# Reading a minibinder interface on a bacterial DUF4365 protein

A tryptophan on a helix is the landmark of this site, its broad ring flanked by acidic side chains and loops. It belongs to our target, a bacterial DUF4365 domain-containing protein, which faces a 67-residue minibinder. Every structure and outcome here is predicted by a model; none comes from an experiment.

Target: MRHQYSVTQTFQVAHHATRELCAWLWTRPETIDVHSVEDDPAYQKLDVDLLWSTEKASYQVEIKADRLGHRTGNLFFETISNKEKQTPGCFLYTSAHLFFYYFTESRKLYILPMPATRTWFLSRLDQFPERETTTPIPGGYYTTVGRLVSLALLCQEVKGLHIVTIPKGLVF

Starting binder: MLSPEEEEAERRARNRRILRRGARVLLDHHKDNPYFTPDLARRLVRAADAGDREEFKRVAREFLAKL

Backbone model:
């Protein structure tokens, strides 16, 4: 029971985040088109969730939703997405030009330029504590390995990142 | 080879299709948002159906300013 709810919650959070960020992009003045591709196998292989076309360029976007990390002051950059299957971390191998790290509770979006953010991360890798998390699945679990990365350090050292608070409507 | 008239019609149809997708995203996400008023929704759909990107942007900006 808990295993299925945890997996279900994870998928629901990721899906909701993608829909919310897609809606936000449609309010941007530079936007020509936004297309969610999170369910497209061709783009799943590239670790790309969203295609964002602007007047100047087209961007492949990967989205990471984080429910709790903003309060801790850390991001969690996955280096191994599934240890049991040896699947590389999405942050390391995404073809995306932009990595949207979205803290869903605070509604803070960190727009990280790629590959610059990856290059910075790898240059400092030994400074970031390694952590493992597990996700239950039918018949077992899978293990994700990643590094805790200080938000303050990221913001200080990574050029060209942007921080946006995603608006929400009033609900009564 | 498409004529100039056929190229323009195809471009208009593509633009309408794209903007209709954007309108659907905003309508679906904000269906319970009191600042996404029926007037804004009607204007957004009208702009999309006309393929009017500048009006679509204007409506979206007006909505964002209310948040």
């Amino acid at each position: 029971m808990r295993h299925q709810y945890s997996v279900t919650q994870t998928f629901q959070v990721a899906h909701h985040a993608t829909r919310e960020l897609c809606a936000w992009l449609w309010t941007r003045p530079e936007t020509i088109d936004v297309h969610s591709v999170e369910d497209d196998p061709a783009y799943q292989k590239l670790d790309v969730d969203l295609l964002w076309s602007t007047e100047k360029a087209s961007y492949q976007v990967e989205i990471k939703a984080d429910r709790l990390g903003h309060r801790t002051g850390n991001l969690f950059f996955e280096t191994i997405s599934n240890k049991e299957k040896q699947t590389p971390g999405c942050f390391l191998y995404t073809s995306a030009h932009l990595f949207f790290y979205y803290f869903t509770e605070s509604r803070k979006l960190y727009i990280l330029p790629m590959p610059a953010t990856r290059t910075w991360f790898l240059s400092r890798l030994d400074q970031f504590p390694e952590r493992e998390t597990t996700t239950p699945i039918p018949g077992g679990y899978y293990t994700t390995v990643g590094r805790l990365v200080s938000l303050a350090l990221l913001c200080q050292e990574v050029k060209g990142l942007h921080i946006v608070t995603i608006p929400k409507g009033l609900v009564f | 080879m498409l004529s100039p008239e056929e190229e323009e019609a195809e471009r208009r149809a593509r633009n309408r299709r794209i903007l209709r997708r954007g309108a659907r995203v905003l309508l679906d996400h904000h269906k319970d948002n009191p600042y996404f008023t029926p007037d804004l929704a009607r204007r957004l759909v009208r702009a999309a159906d006309a393929g009017d990107r500048e009006e679509f942007k204007r409506v979206a900006r007006e909505f964002l300013a209310k948040l």

The binder's first and third helices meet at target Trp26. Each design is compared with the parent, the best design so far.

## Leu26Tyr + Lys57Tyr

Binder Leu26 rests against target Ala23 and Trp26, while Lys57 bonds to the target's Pro29 backbone and Glu55. What do two tyrosines do?

Prediction: Computed binding goes down sharply, with no reliable pose. The rings may crowd the interface, but neither can be singled out.

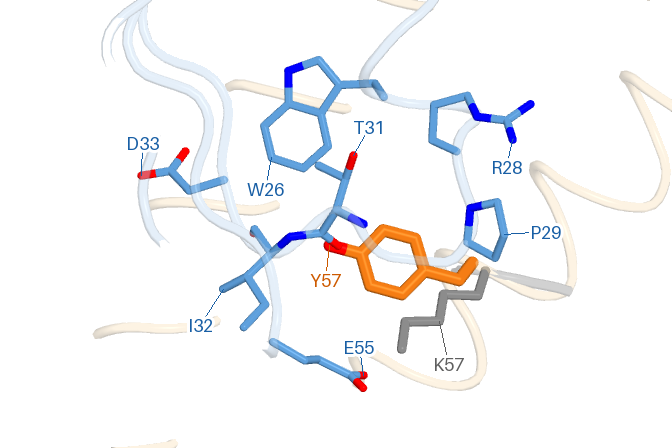
Lys57Tyr overlaid on the parent's pose near target Pro29 and Glu55, with the old side chain gray, the new orange and target residues blue. In every panel, a dashed line is a polar contact in that particular model; the text follows the consensus of the predictions, so the two can differ.

## Phe56Lys + Lys57Met

Binder Phe56 contacts target Trp26, and Lys57 pairs with target Glu55. What if they become lysine and methionine?

Prediction: The design is predicted to bind far more weakly, and its placement is uncertain. Losing an aromatic contact may contribute.

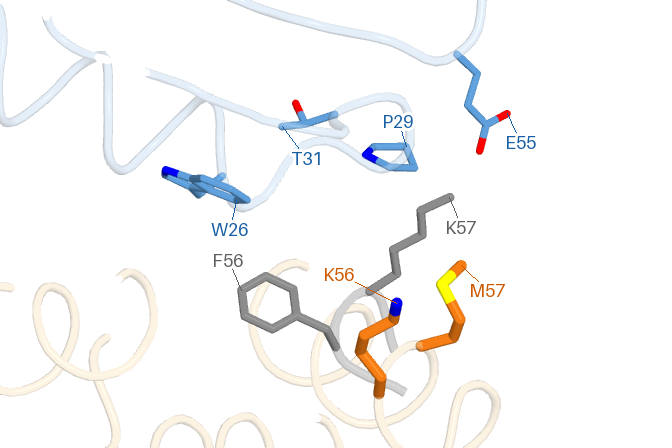
Phe56Lys + Lys57Met overlaid on the parent's pose near target Trp26 and Glu55.

## Leu26Phe + Leu67Thr

Binder Leu26 meets target Ala23 and Trp26; the terminal Leu67 meets target Pro167. How do phenylalanine and threonine compare?

Prediction: Computed binding falls steeply, and no dependable pose emerges. Crowding at 26 or a lost hydrophobic contact at 67 could be responsible.

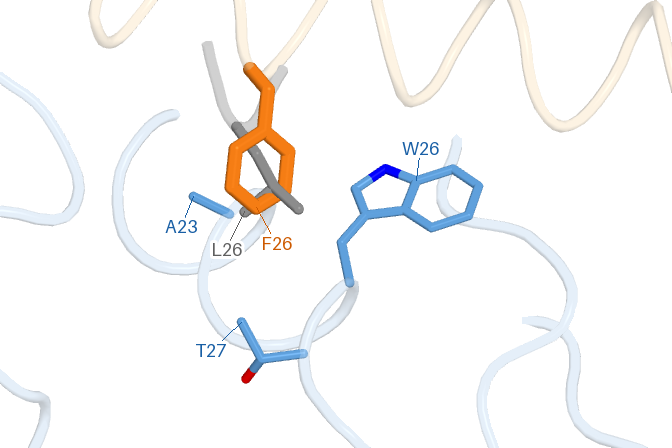
Leu26Phe beside target Ala23, Trp26 and Thr27.

## Arg53Lys + Lys57Asn

Binder Arg53 hydrogen-bonds to the backbone of target Ile32, while Lys57 reaches target Pro29 and Glu55. What follows from shortening both?

Prediction: This design is predicted to bind much worse, without a settled pose. The shorter side chains may not reach their partners.

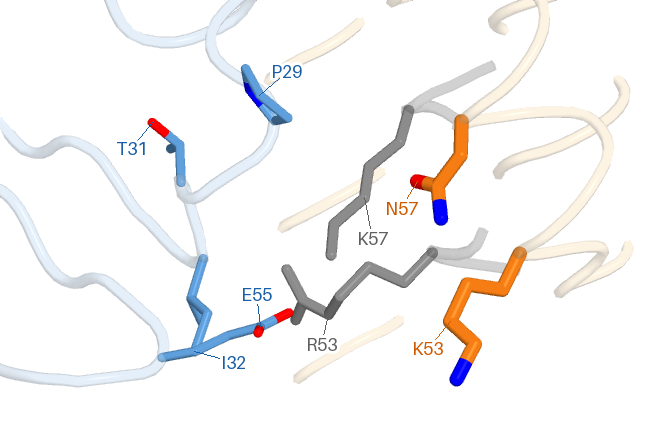
Arg53Lys + Lys57Asn overlaid on the parent's pose near target Ile32 and Glu55.

## Asp28Glu + Ala60Arg

Binder Asp28 has no steady partner, and Ala60, on the third helix, grazes target Trp26 and Thr27. What happens when both grow?

Prediction: The design is predicted to bind far more tightly and becomes the parent. Arg60 hydrogen-bonds to the backbone of target Trp26, Arg28, Pro29 and Thr31, whereas Glu28 only brushes target Arg19. Arginine suits the exposed carbonyls at a helix end, so it probably drives the gain, though it is not tested alone.

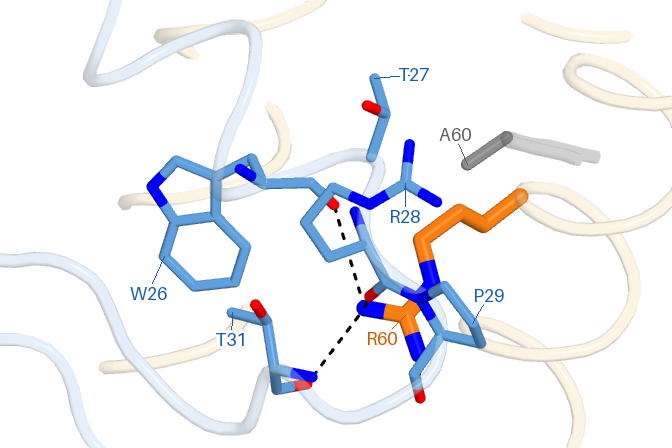
Ala60Arg among target Trp26, Arg28, Pro29 and Thr31.

## Phe56Tyr

Binder Phe56 lies against target Trp26. What does one added hydroxyl do?

Prediction: Computed binding drops greatly, leaving no trustworthy pose. The hydroxyl may lack room or a hydrogen-bond partner.

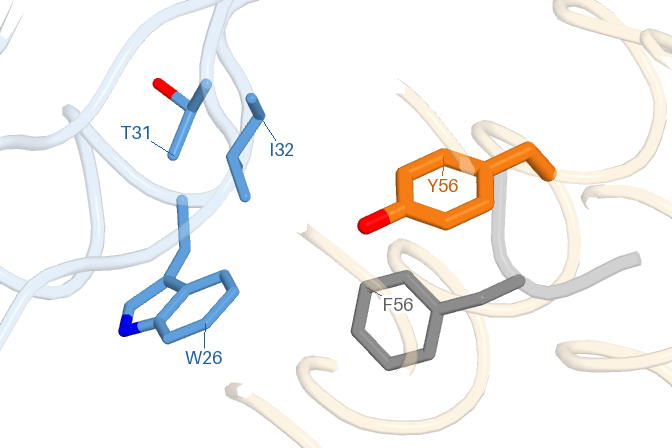
Phe56Tyr near target Trp26, Thr31 and Ile32.

## His29Tyr + His30Phe

On the binder's first helix, His29 touches target Glu20 and Ala23, and His30 touches target Leu170. How do larger rings fare?

Prediction: The design is predicted to bind better, and both mutations are kept. Tyr29 hydrogen-bonds to target Glu20, Arg107 and the Gly169 backbone, while Phe30 settles against target Thr27 and Gly169. Together they seem to bridge the target's helix and terminal loop.

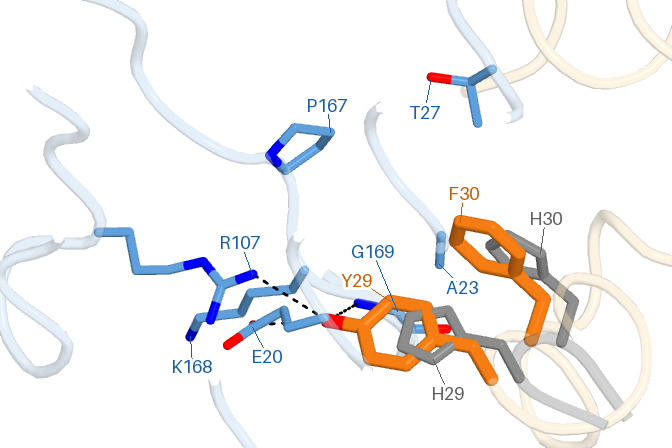
His29Tyr + His30Phe with target Glu20, Thr27, Arg107 and Gly169.

## Lys57Phe

Binder Lys57 forms a salt bridge with target Glu55. What if a nonpolar ring replaces it?

Prediction: Computed binding is essentially unchanged, and the parent stays. Phe57 meets target Ile32, but binder Arg53 loses that residue and binder Phe56 loses target Trp26. Gains and losses may cancel, and the salt bridge appears dispensable here.

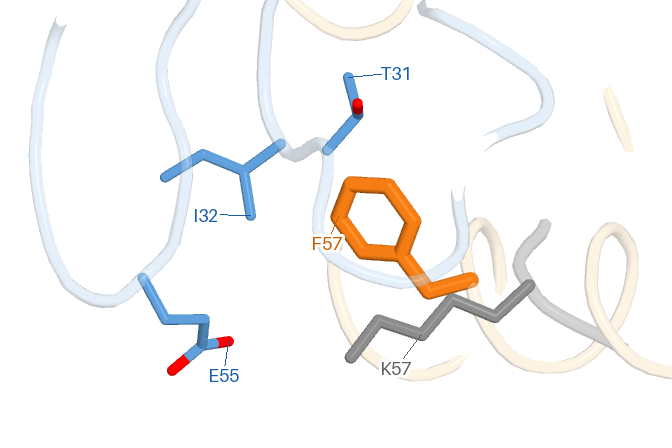
Lys57Phe near target Ile32 and Glu55.

## Arg24Glu + Tyr29Lys

Binder Arg24 makes no lasting contact, while Tyr29 links target Glu20, Arg107 and Gly169. What do new charges bring?

Prediction: The design is predicted to bind far worse, with no clear placement. Losing the tyrosine's network is a plausible cause, although the charge reversal may contribute.

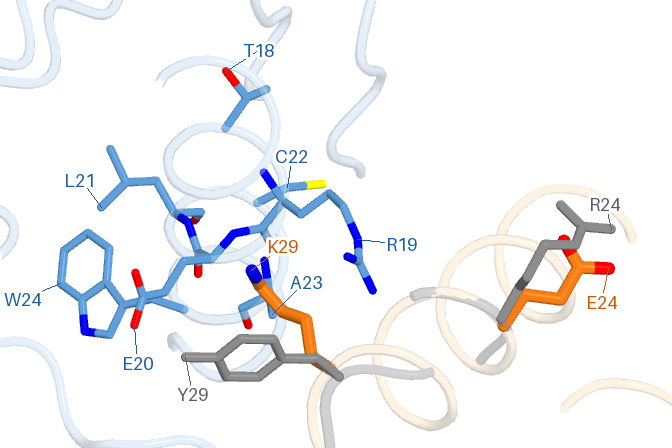
Arg24Glu + Tyr29Lys overlaid on the parent's pose near target Arg19, Glu20 and Ala23.

## Val25Gln + Leu64Arg

Binder Val25 nestles against target Cys22, Ala23 and Trp26, and Leu64 touches target Thr27. How do longer, polar side chains behave?

Prediction: Computed binding goes down. Gln25 hydrogen-bonds to target Trp26 and the Val34 backbone, and Arg64 meets target Pro29. However, the pose shifts and binder Tyr29 loses its bond to target Arg107, so the new bonds may come at the expense of overall fit.

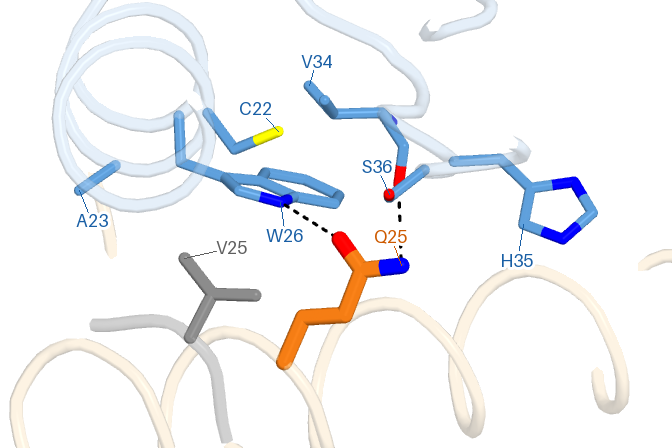
Val25Gln among target Cys22, Trp26 and Val34.

## Ile18Thr + Arg21Leu

Binder Ile18 touches target Asp33; Arg21 forms a salt bridge with that aspartate and contacts target Val34 and His35. What changes with threonine and leucine?

Prediction: This design is predicted to bind much more weakly. Thr18 keeps its contact, but Leu21 only skims target Val34 and His35, making the lost salt bridge the likelier cause.

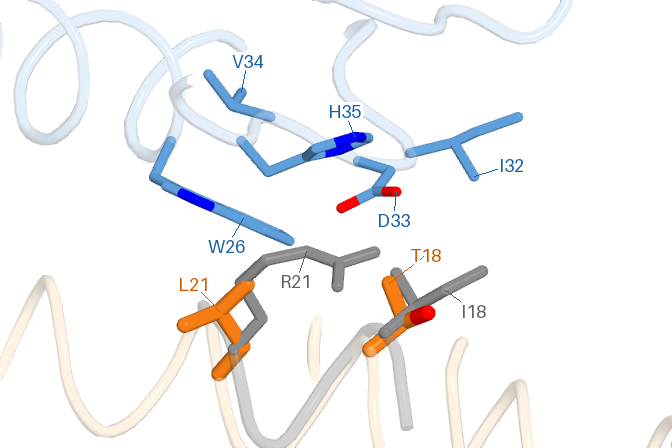
Ile18Thr + Arg21Leu beside target Asp33, Val34 and His35.

## Leu64Ala

Leu64, on the binder's third helix, leans on target Thr27. What does trimming it to alanine do?

Prediction: Computed binding goes up, giving a new parent. Ala64 scarcely reaches target Thr27, but binder Leu67 now rests there, and binder Arg60 regains contacts with target Pro29 and Thr31. Less bulk probably lets these neighbours seat better.

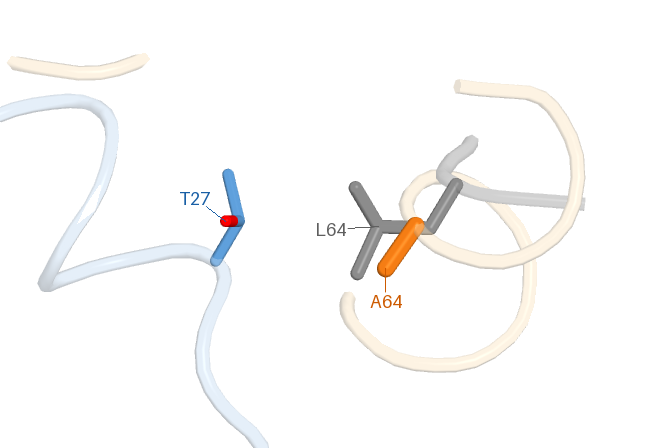
Leu64Ala beside target Thr27.

## Arg21Trp

Binder Arg21 pairs with target Asp33 and lies against target His35. How does tryptophan compare?

Prediction: The design is predicted to bind far worse. Trp21 contacts target Cys22, Val34, His35 and Ser36, but binder Val25 loses target Trp26 and binder Tyr29 loses target Arg107. Although binder Arg53 now pairs with target Asp33, the ring apparently cannot replace arginine's charge and shape.

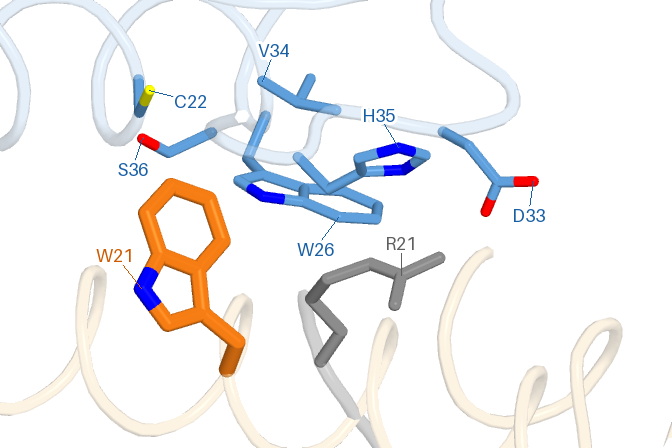
Arg21Trp near target Cys22, Asp33 and His35.

## Ile18Phe + Pro34Ile

Binder Ile18 touches target Asp33, and Pro34, in a binder loop, touches target Val171. What do phenylalanine and isoleucine offer?

Prediction: Computed binding holds about level, so the parent remains. Phe18 keeps the same partner, while Ile34 adds a backbone hydrogen bond with target Val171 and contact with target Phe172. The contacts do not explain why no gain follows.

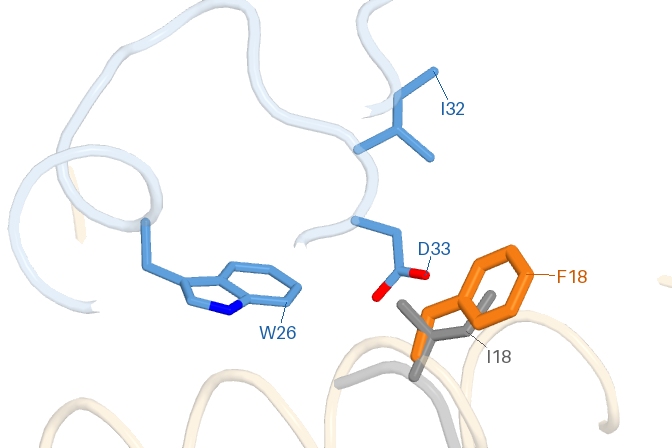
Ile18Phe near target Ile32 and Asp33.

## Arg21Phe + Tyr29Lys

Binder Arg21 engages target Asp33, and Tyr29 bonds to target Glu20 and Arg107. What if ring and positive charge trade places?

Prediction: Computed binding goes far down, and the binder adopts another pose. Phe21 meets target Ala23, Trp26, Val171 and Phe172, while Lys29 hardly reaches target Pro29. The original polar contacts probably help set the orientation.

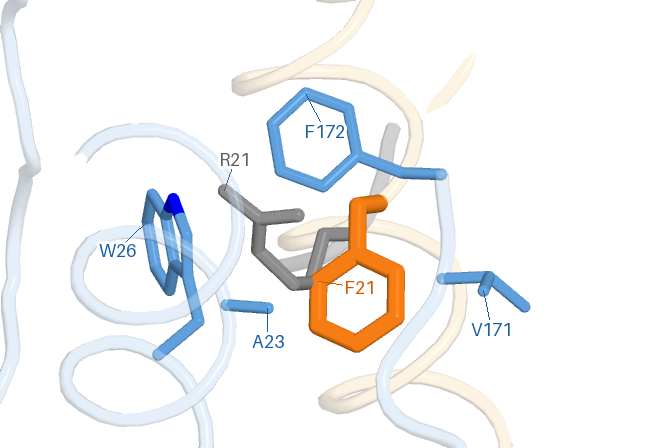
Arg21Phe near target Trp26, Val171 and Phe172, with the parent overlaid on the new pose.

## Leu26Lys + Asn33Tyr

Binder Leu26 contacts target Trp26, and the binder's loop residue Asn33 contacts target Val171. How do lysine and tyrosine fare?

Prediction: The design is predicted to bind far more weakly, with no convincing pose. Burying a charge beside the tryptophan may be costly, but the mutations are not separated.

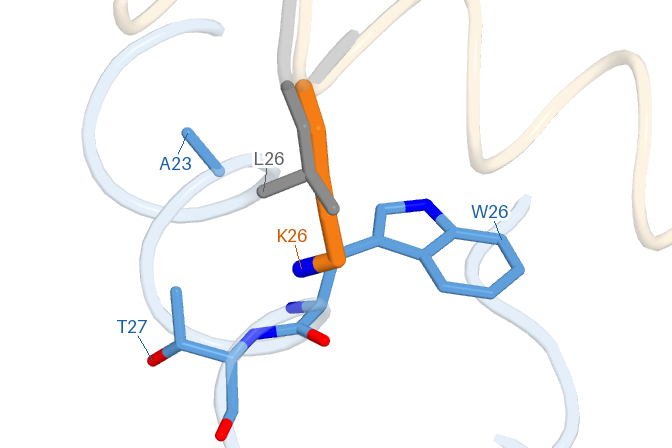
Leu26Lys overlaid on the parent's pose near target Ala23, Trp26 and Thr27.

## What this target wants

The best design carries Asp28Glu + His29Tyr + His30Phe + Ala60Arg + Leu64Ala and is predicted to bind far more tightly than the start.

Final binder: MLSPEEEEAERRARNRRILRRGARVLLEYFKDNPYFTPDLARRLVRAADAGDREEFKRVRREFAAKL

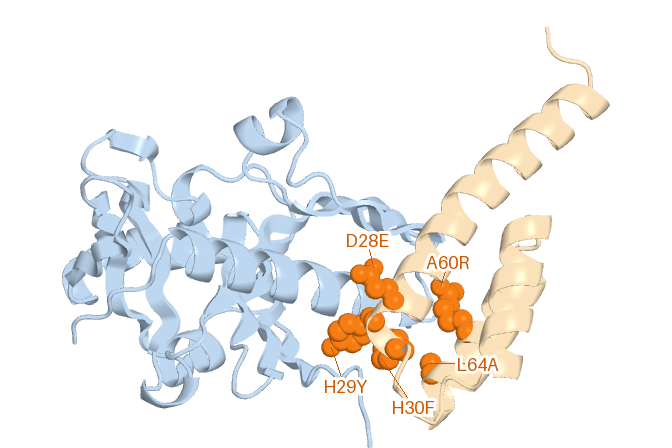
The final complex, with the target pale blue, the binder pale orange and side chains that differ from the start as orange spheres.

The predictions favor surrounding target Trp26 with the binder's nonpolar Val25, Leu26 and Phe56. Around this core they favor three polar anchors on the binder: Arg21 for target Asp33, Tyr29 for target Glu20 and Arg107, and Arg60 for the backbone where the target's helix ends. Binder Phe30 extends the packing, a small residue suits position 64, and position 57 accepts lysine or phenylalanine.

They disfavor a hydroxyl on binder Phe56 and hydrophobic replacements for binder Arg21. Paired mutations also suggest, less directly, avoiding glutamine at binder position 25, rings or lysine at 26, and lysine at 29. Added contacts are not enough in these predictions, particularly when they displace existing ones.